Client: A tyrosine on one of the target's helices sits amid the binder's contacts. The target is a DUF86 domain-containing protein from Actinomycetota, and the binder a 66-residue miniprotein.

Target: MVRRPPGPAHPGPRVRGTDRPPGLGVIDPGRVRAKLRLLRRYRARLARLAALPRETYVAEHDFEGRYAVQAAAQACLYLANHVIASEGWPPAADFRDSFSRLEEQAVIDAELAERMRALAGQRNLLVHLYGEVDDALVHAFLQDGLADLDRFARAVAALMDEPPSQ

Starting binder: MKKEFKDYTFEELVDLASKNPQVLHEVVQKSGEDPDFSTKKLLKKFVREHYEELLKALNEFLNSQQ

Here is the predicted structure of the unmutated complex.
């Protein structure tokens, strides 16, 4: 039995327009696409919750909102950390720092980074301070925060993007 | 010292899942399902269907807190 040789040599490495350290920086499009789809799904659920009157939300939808905010934030965190690791950038120290790292590398602008750090703060309350969560404030957060999810999703998609021919 | 595995009752597990949505979400993602948690009845349905996975995940999480 003879092992098949590798395919023909290529005329040099091809990278996404920049020279990157070894062991980097192939963004996994399947993982990114799956997380973007998940984020879009929670974004849609949050939009329905945001449209409810505050009293209805607080009385009847508090768990759904807490869960969907946390789930959306986790999808954003996964995406941010995947990009950081794939690009070989310094690892983030915590959830908020992940978005600061993306700002430093110009993946997202300063305004969006500040908004995403606020989302990280909201997620941290839901995870670490469960009994202190004010559901009226979660509902208020949804009134302006959903567009930031869309902006973040577009920024990540652009990084993996070779523009489609169509 | 490490904390031991605790065999939470169904009602205890529902309460812990509702208070730890990040752990619940891990189990949801692993399941490949897209559950609707708009009511407590639907949360209880998911907890019943995924009892052992959630029990393990919550024990691991709570023990990691010290």

Consultant: That is the target's Tyr67, one turn from Phe63. Every structure and binding effect here comes from computation, not experiment. Mutated positions always belong to the binder, and their contact partners to the target.

Client: The first step takes phenylalanine 5 to tyrosine and leucine 43 to phenylalanine. Phe5 has no steady contact, and Leu43 rests on Phe63. Is that bad news for binding?

Consultant: No, predicted binding rises sharply, making this the running best. Tyr5 stays uninvolved, Phe43 meets Phe63, and the binder's Ser18 gains hydrogen bonds to Arg66. Ring-on-ring packing may help, though neither mutation is isolated.

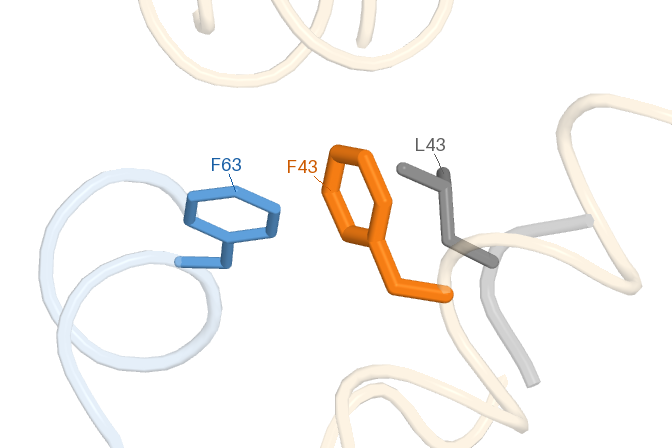
Leucine 43 to phenylalanine beside Phe63, with the old side chain gray, the new orange and target residues blue. Each close-up shows one of several predicted models, with close polar atoms joined by dashes; the text follows the consensus of the predictions, so the two can differ.

Client: Histidine 25 to tyrosine? His25 hydrogen-bonds to Tyr67 and lies against it, Ala71 and Gln74. Does the modelled complex tighten or loosen?

Consultant: It tightens, and we keep the mutation. Tyr25 loses the hydrogen bond but retains all three neighbours, so a larger ring probably covers this patch better.

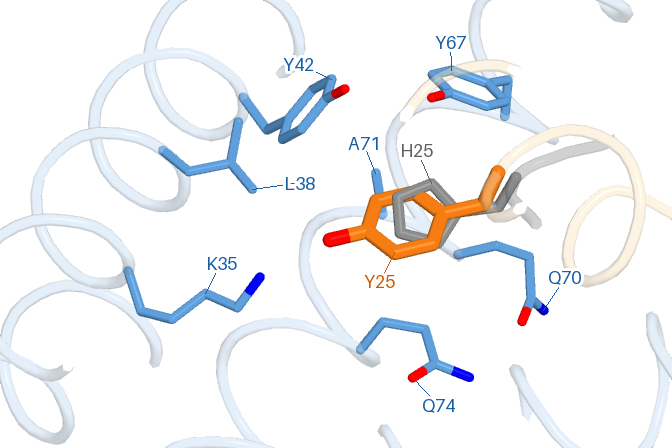
Histidine 25 to tyrosine near Tyr67, Ala71 and Gln74.

Client: Can you tell me whether glutamine 22 to phenylalanine, with glutamine 65 to isoleucine, damages the interface? Gln22 hydrogen-bonds to Arg123; Gln65 has no lasting partner.

Consultant: Predicted binding holds about level, so the running best stands. Phe22 lies against Gln70, Gln74 and Arg123, while Ile65 finds no partner. The packing may just offset the lost bond.

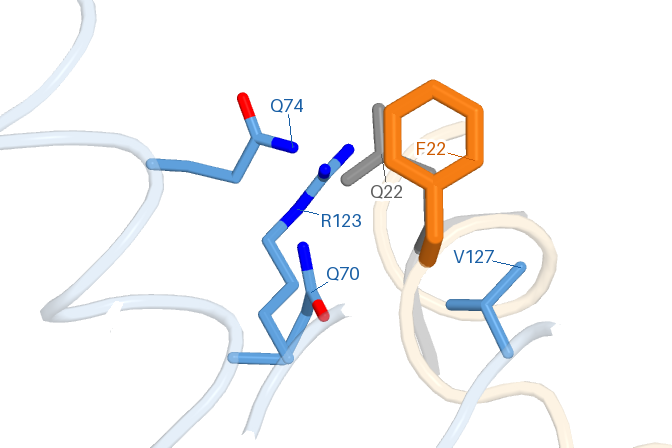
Glutamine 22 to phenylalanine near Gln70, Gln74 and Arg123.

Client: Is serine 18 to isoleucine, phenylalanine 37 to tryptophan and serine 38 to lysine bad news? Ser18 touches Phe63 and bonds to Arg66, Phe37 contacts Glu64 and Tyr67, and Ser38's backbone bonds to His61.

Consultant: Yes, predicted binding suffers badly, and no reliable pose emerges. Losing Ser18's hydroxyl or crowding the loop could be responsible. We keep none of them.

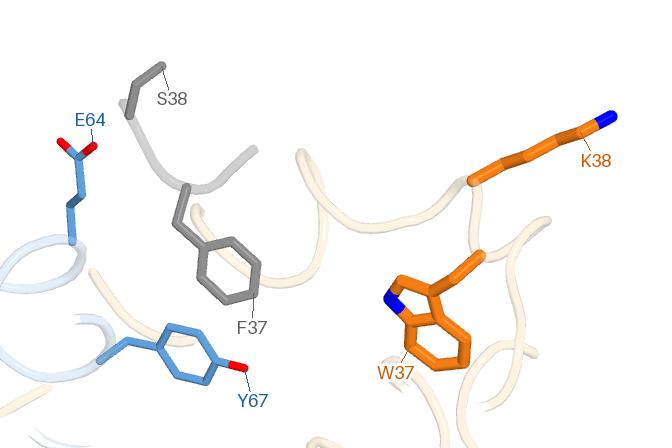
Phenylalanine 37 to tryptophan and serine 38 to lysine, overlaid on the earlier pose near Glu64 and Tyr67.

Client: Take serine 18 to leucine, asparagine 20 to methionine and lysine 40 to aspartate. Besides Ser18's contacts, Asn20 grazes Val127, and Lys40 salt-bridges Asp62 and leans on Phe63. Tighter or looser?

Consultant: Far looser in the model, with placement uncertain, so we discard them. Aspartate could repel Asp62, and leucine lacks a hydroxyl for Arg66, but the effects are inseparable.

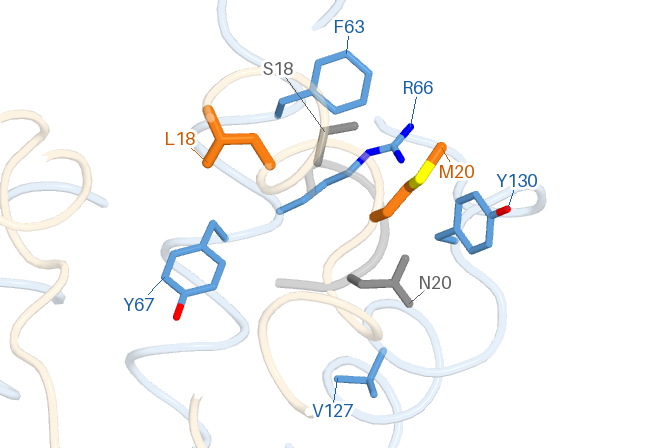
Serine 18 to leucine and asparagine 20 to methionine near Phe63, Arg66 and Val127.

Client: Does glutamine 22 to isoleucine, with glutamine 65 to isoleucine, do damage? Again Gln22 bonds to Arg123 and Gln65 has no steady partner.

Consultant: No, it likely benefits binding, and becomes the running best. Ile22 nestles against Gln70 and Gln74; Ile65 brushes Tyr130. The Phe22 variant also carried Ile65, so a compact branched chain seems to suit position 22 better than a ring.

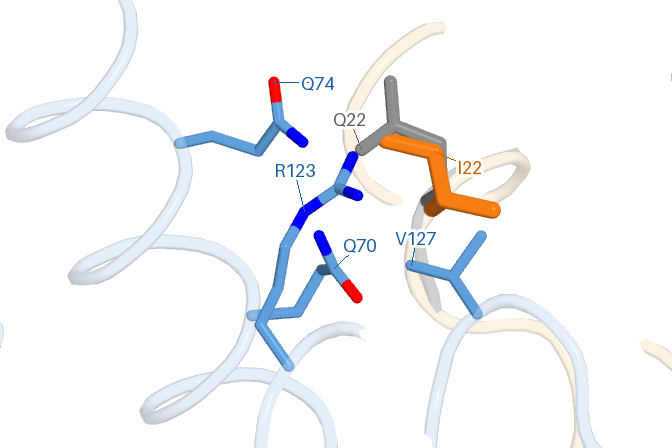
Glutamine 22 to isoleucine near Gln70, Gln74 and Arg123.

Client: Next come leucine 24 to alanine, phenylalanine 37 to leucine and isoleucine 65 to glutamine. Leu24 and Phe37 press on Tyr67, and Ile65 skims Tyr130. Bad news?

Consultant: Yes, predicted binding falls steeply, so we drop them. Ala24 only grazes Tyr67, Leu37 Glu64, and Gln65 His128. The binder shifts, and its Ser18 loses both bonds to Arg66. Stripping the cover from Tyr67 plausibly unseats it.

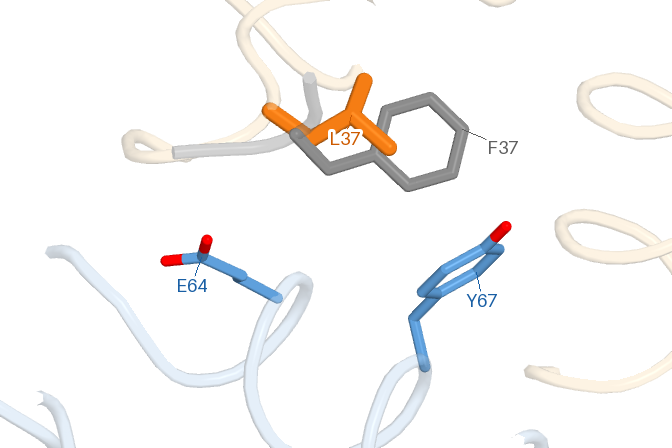
Phenylalanine 37 to leucine near Glu64 and Tyr67.

Client: Aspartate 34 to asparagine, plus phenylalanine 61 to tryptophan? Asp34 salt-bridges Arg41 and Arg45; Phe61 makes no steady contact. Which way does the model move?

Consultant: The complex loosens, and the running best stays. Asn34 merely brushes Arg41 and Tyr42, and Trp61 remains uninvolved. Losing the charge that pairs with the arginines is the likelier cause.

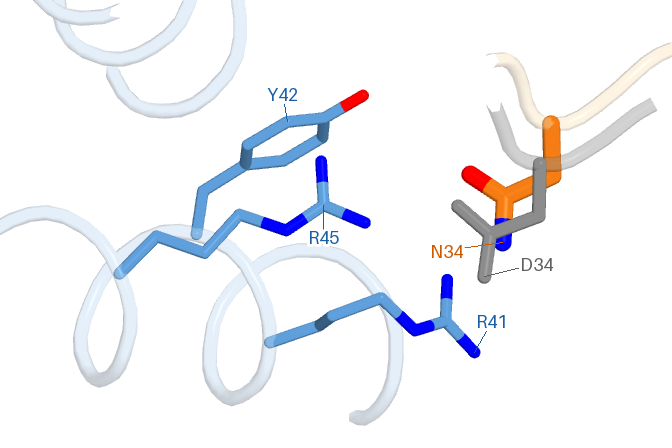
Aspartate 34 to asparagine near Arg41, Tyr42 and Arg45.

Client: Would phenylalanine 43 to methionine alone harm the interface? Phe43 sits on Phe63.

Consultant: Yes, predicted binding suffers greatly, so Phe43 stays. Met43 still reaches Phe63, as the binder's Leu24 and Phe37 now do, but its Lys40 loses that contact. A flat, rigid ring apparently fits better than a flexible chain.

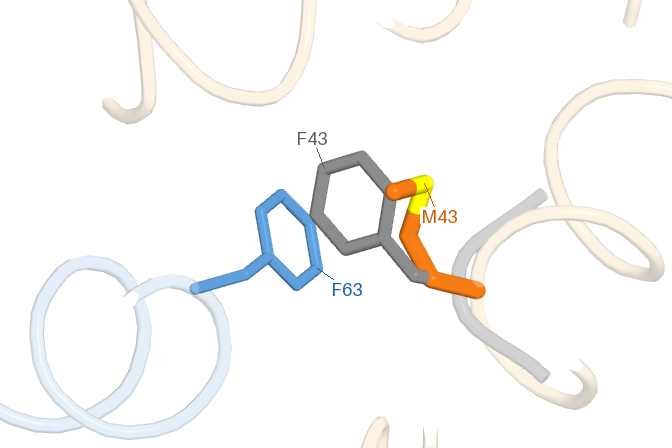
Phenylalanine 43 to methionine beside Phe63.

Client: Is serine 38 to glutamate bad news? Ser38 now only skims His61 and Glu64.

Consultant: Yes, predicted binding drops heavily, with no dependable pose, and we leave it behind. A negative charge near Glu64 may be repelled, so even a light contact can constrain the choice.

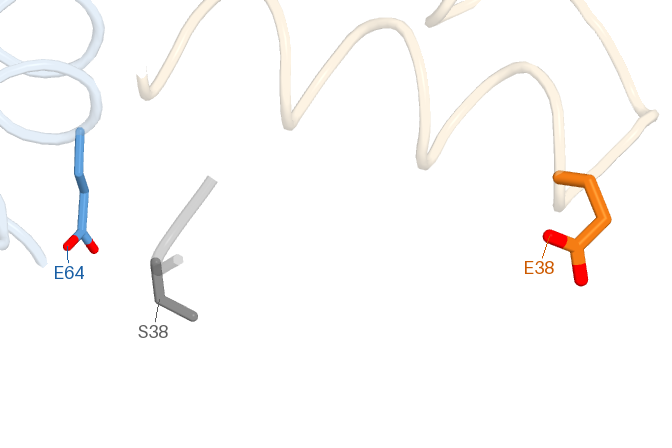
Serine 38 to glutamate, overlaid on the earlier pose near Glu64.

Client: Consider proline 21 to lysine, isoleucine 22 to aspartate and valine 28 to arginine. Pro21 contacts Arg66 and Gln70, Ile22 Gln70 and Gln74, and Val28 Tyr67. Tighter or looser?

Consultant: Much looser in the prediction, which cannot place the binder confidently. Charged groups are costly to bury and probably spoil this nonpolar face, though no single mutation can be blamed. None is kept.

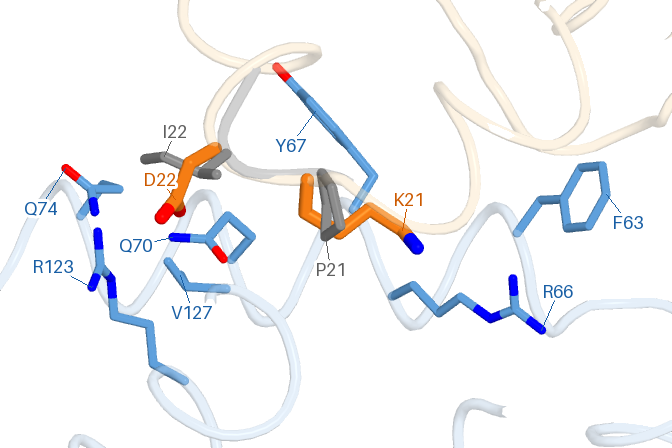
Proline 21 to lysine and isoleucine 22 to aspartate, overlaid on the earlier pose near Arg66, Gln70 and Gln74.

Client: Does glutamine 29 to methionine hurt? Gln29 lightly touches the target's Lys35 and Leu38.

Consultant: No, binding likely holds, and the running best is unchanged. Met29 grazes Tyr42 and Tyr67 instead, and the binder's Phe37 regains contact with Glu64. Position 29 seems peripheral.

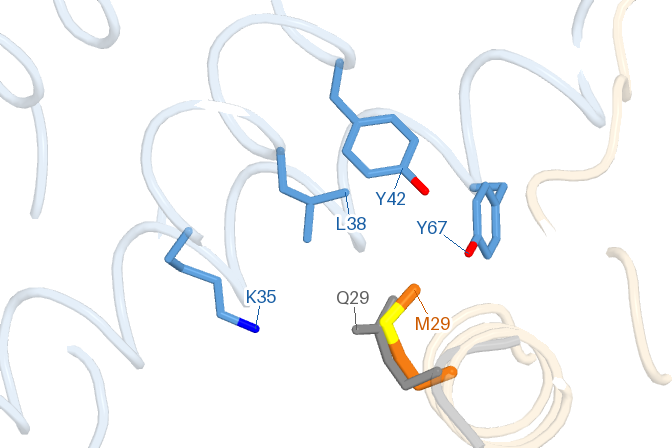
Glutamine 29 to methionine near the target's Lys35, Leu38, Tyr42 and Tyr67.

Client: What about tyrosine 25 to histidine with phenylalanine 43 to methionine? Tyr25 covers Tyr67, Ala71 and Gln74, and Phe43 meets Phe63. Bad news?

Consultant: Yes, predicted binding falls a long way, leaving no trustworthy pose, so both are dropped. Each residue already fared worse in a single swap, and together they probably weaken both aromatic contacts.

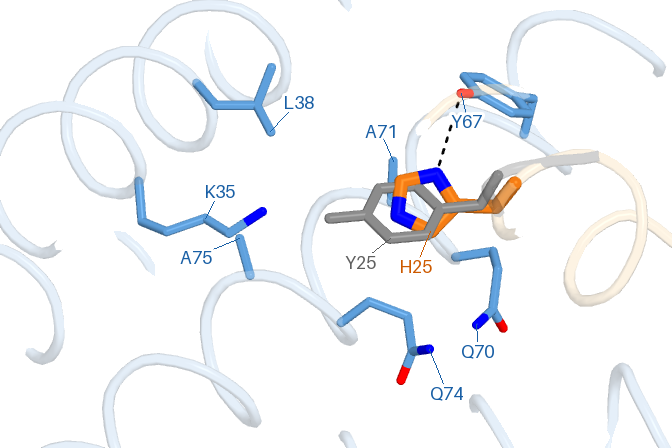
Tyrosine 25 to histidine near Tyr67, Ala71 and Gln74.

Client: Now leucine 24 to methionine, tyrosine 25 to tryptophan and phenylalanine 43 to tyrosine. Leu24 touches Tyr67, Tyr25 spans Tyr67, Ala71 and Gln74, and Phe43 rests on Phe63. Does the modelled complex tighten or loosen?

Consultant: It tightens, giving a new running best. All three keep their partners, and the binder's Val14 joins in on Phe63. Tryptophan's broader ring may cover more surface, but the gain belongs to the set.

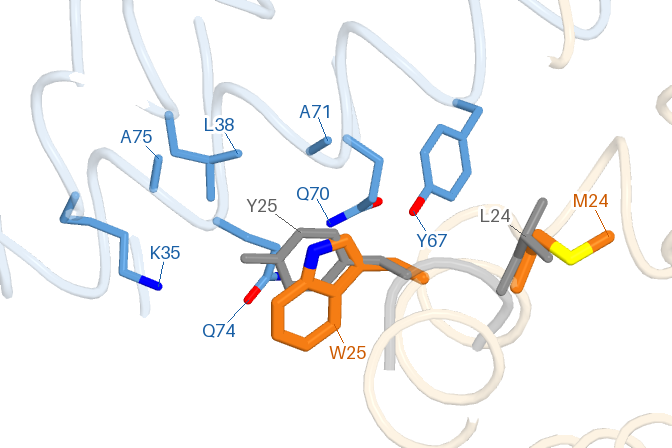
Tyrosine 25 to tryptophan and leucine 24 to methionine near Tyr67, Ala71 and Gln74.

Client: Can you tell me whether serine 38 to glycine does damage? Ser38 sits lightly against His61 and Glu64.

Consultant: Yes, binding likely suffers, so serine stays. Gly38 gains a backbone hydrogen bond to His61, but the binder's Asp36 approaches the like-charged Glu64. That repulsion, or a floppier loop, may outweigh the bond.

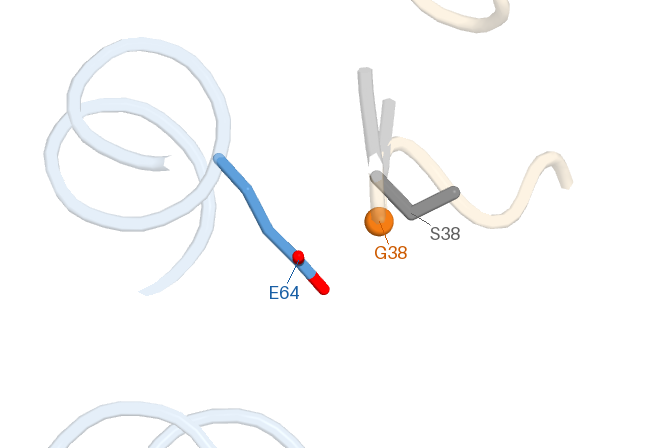
Serine 38 to glycine near Glu64.

Client: And is tryptophan 25 to serine bad news? Trp25 lies across Tyr67, Ala71 and Gln74.

Consultant: Yes, predicted binding falls sharply, and we keep tryptophan. Ser25 reaches only Tyr67, and the binder's Ile22 loses Gln74. Serine is presumably too small to fill the space.

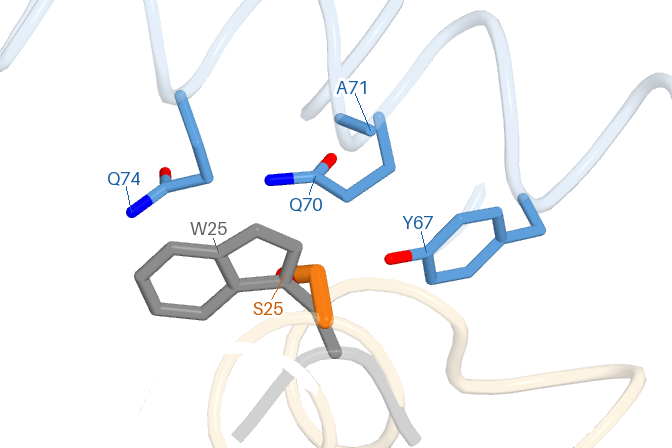
Tryptophan 25 to serine near Tyr67, Ala71 and Gln74.

Client: Which design is best overall?

Consultant: The one carrying Tyr5, Ile22, Met24, Trp25, Tyr43 and Ile65. It is predicted to bind far better than the start, with a confidently modelled interface.

Final binder: MKKEYKDYTFEELVDLASKNPIVMWEVVQKSGEDPDFSTKKLYKKFVREHYEELLKALNEFLNSIQ

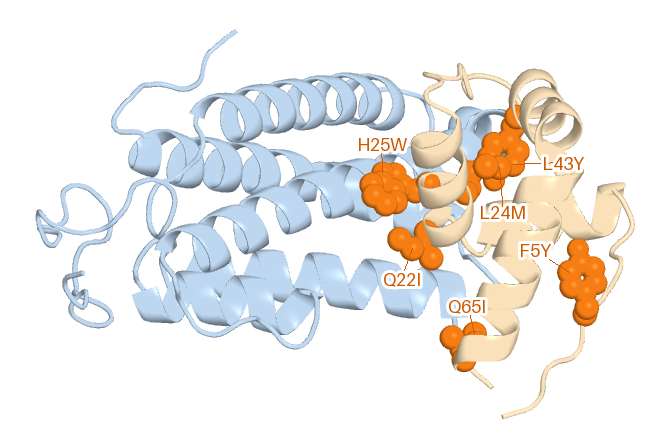
The whole final complex, target pale blue and binder pale orange, with side chains differing from the start as orange spheres.

Client: So what does this target want from a binder?

Consultant: The predictions favor covering its Phe63 and Tyr67. On the binder, that means an aromatic ring at 43, a large one at 25, and substantial nonpolar side chains at 24 and 37, supported by Val28. Pro21 and a branched Ile22 extend the packing to Gln70 and Gln74.

Around that core, the favored designs keep Ser18 bonding to Arg66, Asp34 paired with Arg41, and Lys40 with Asp62. The final model also pairs the binder's Lys19 with Glu132, although no step tests that position. The predictions argue against methionine at 43, a small residue at 25, and glutamate or glycine in place of Ser38. Less certainly, since the mutations came in groups, they warn against greasy replacements for Ser18, shrinking the side chains over Tyr67, and putting charges on the nonpolar face.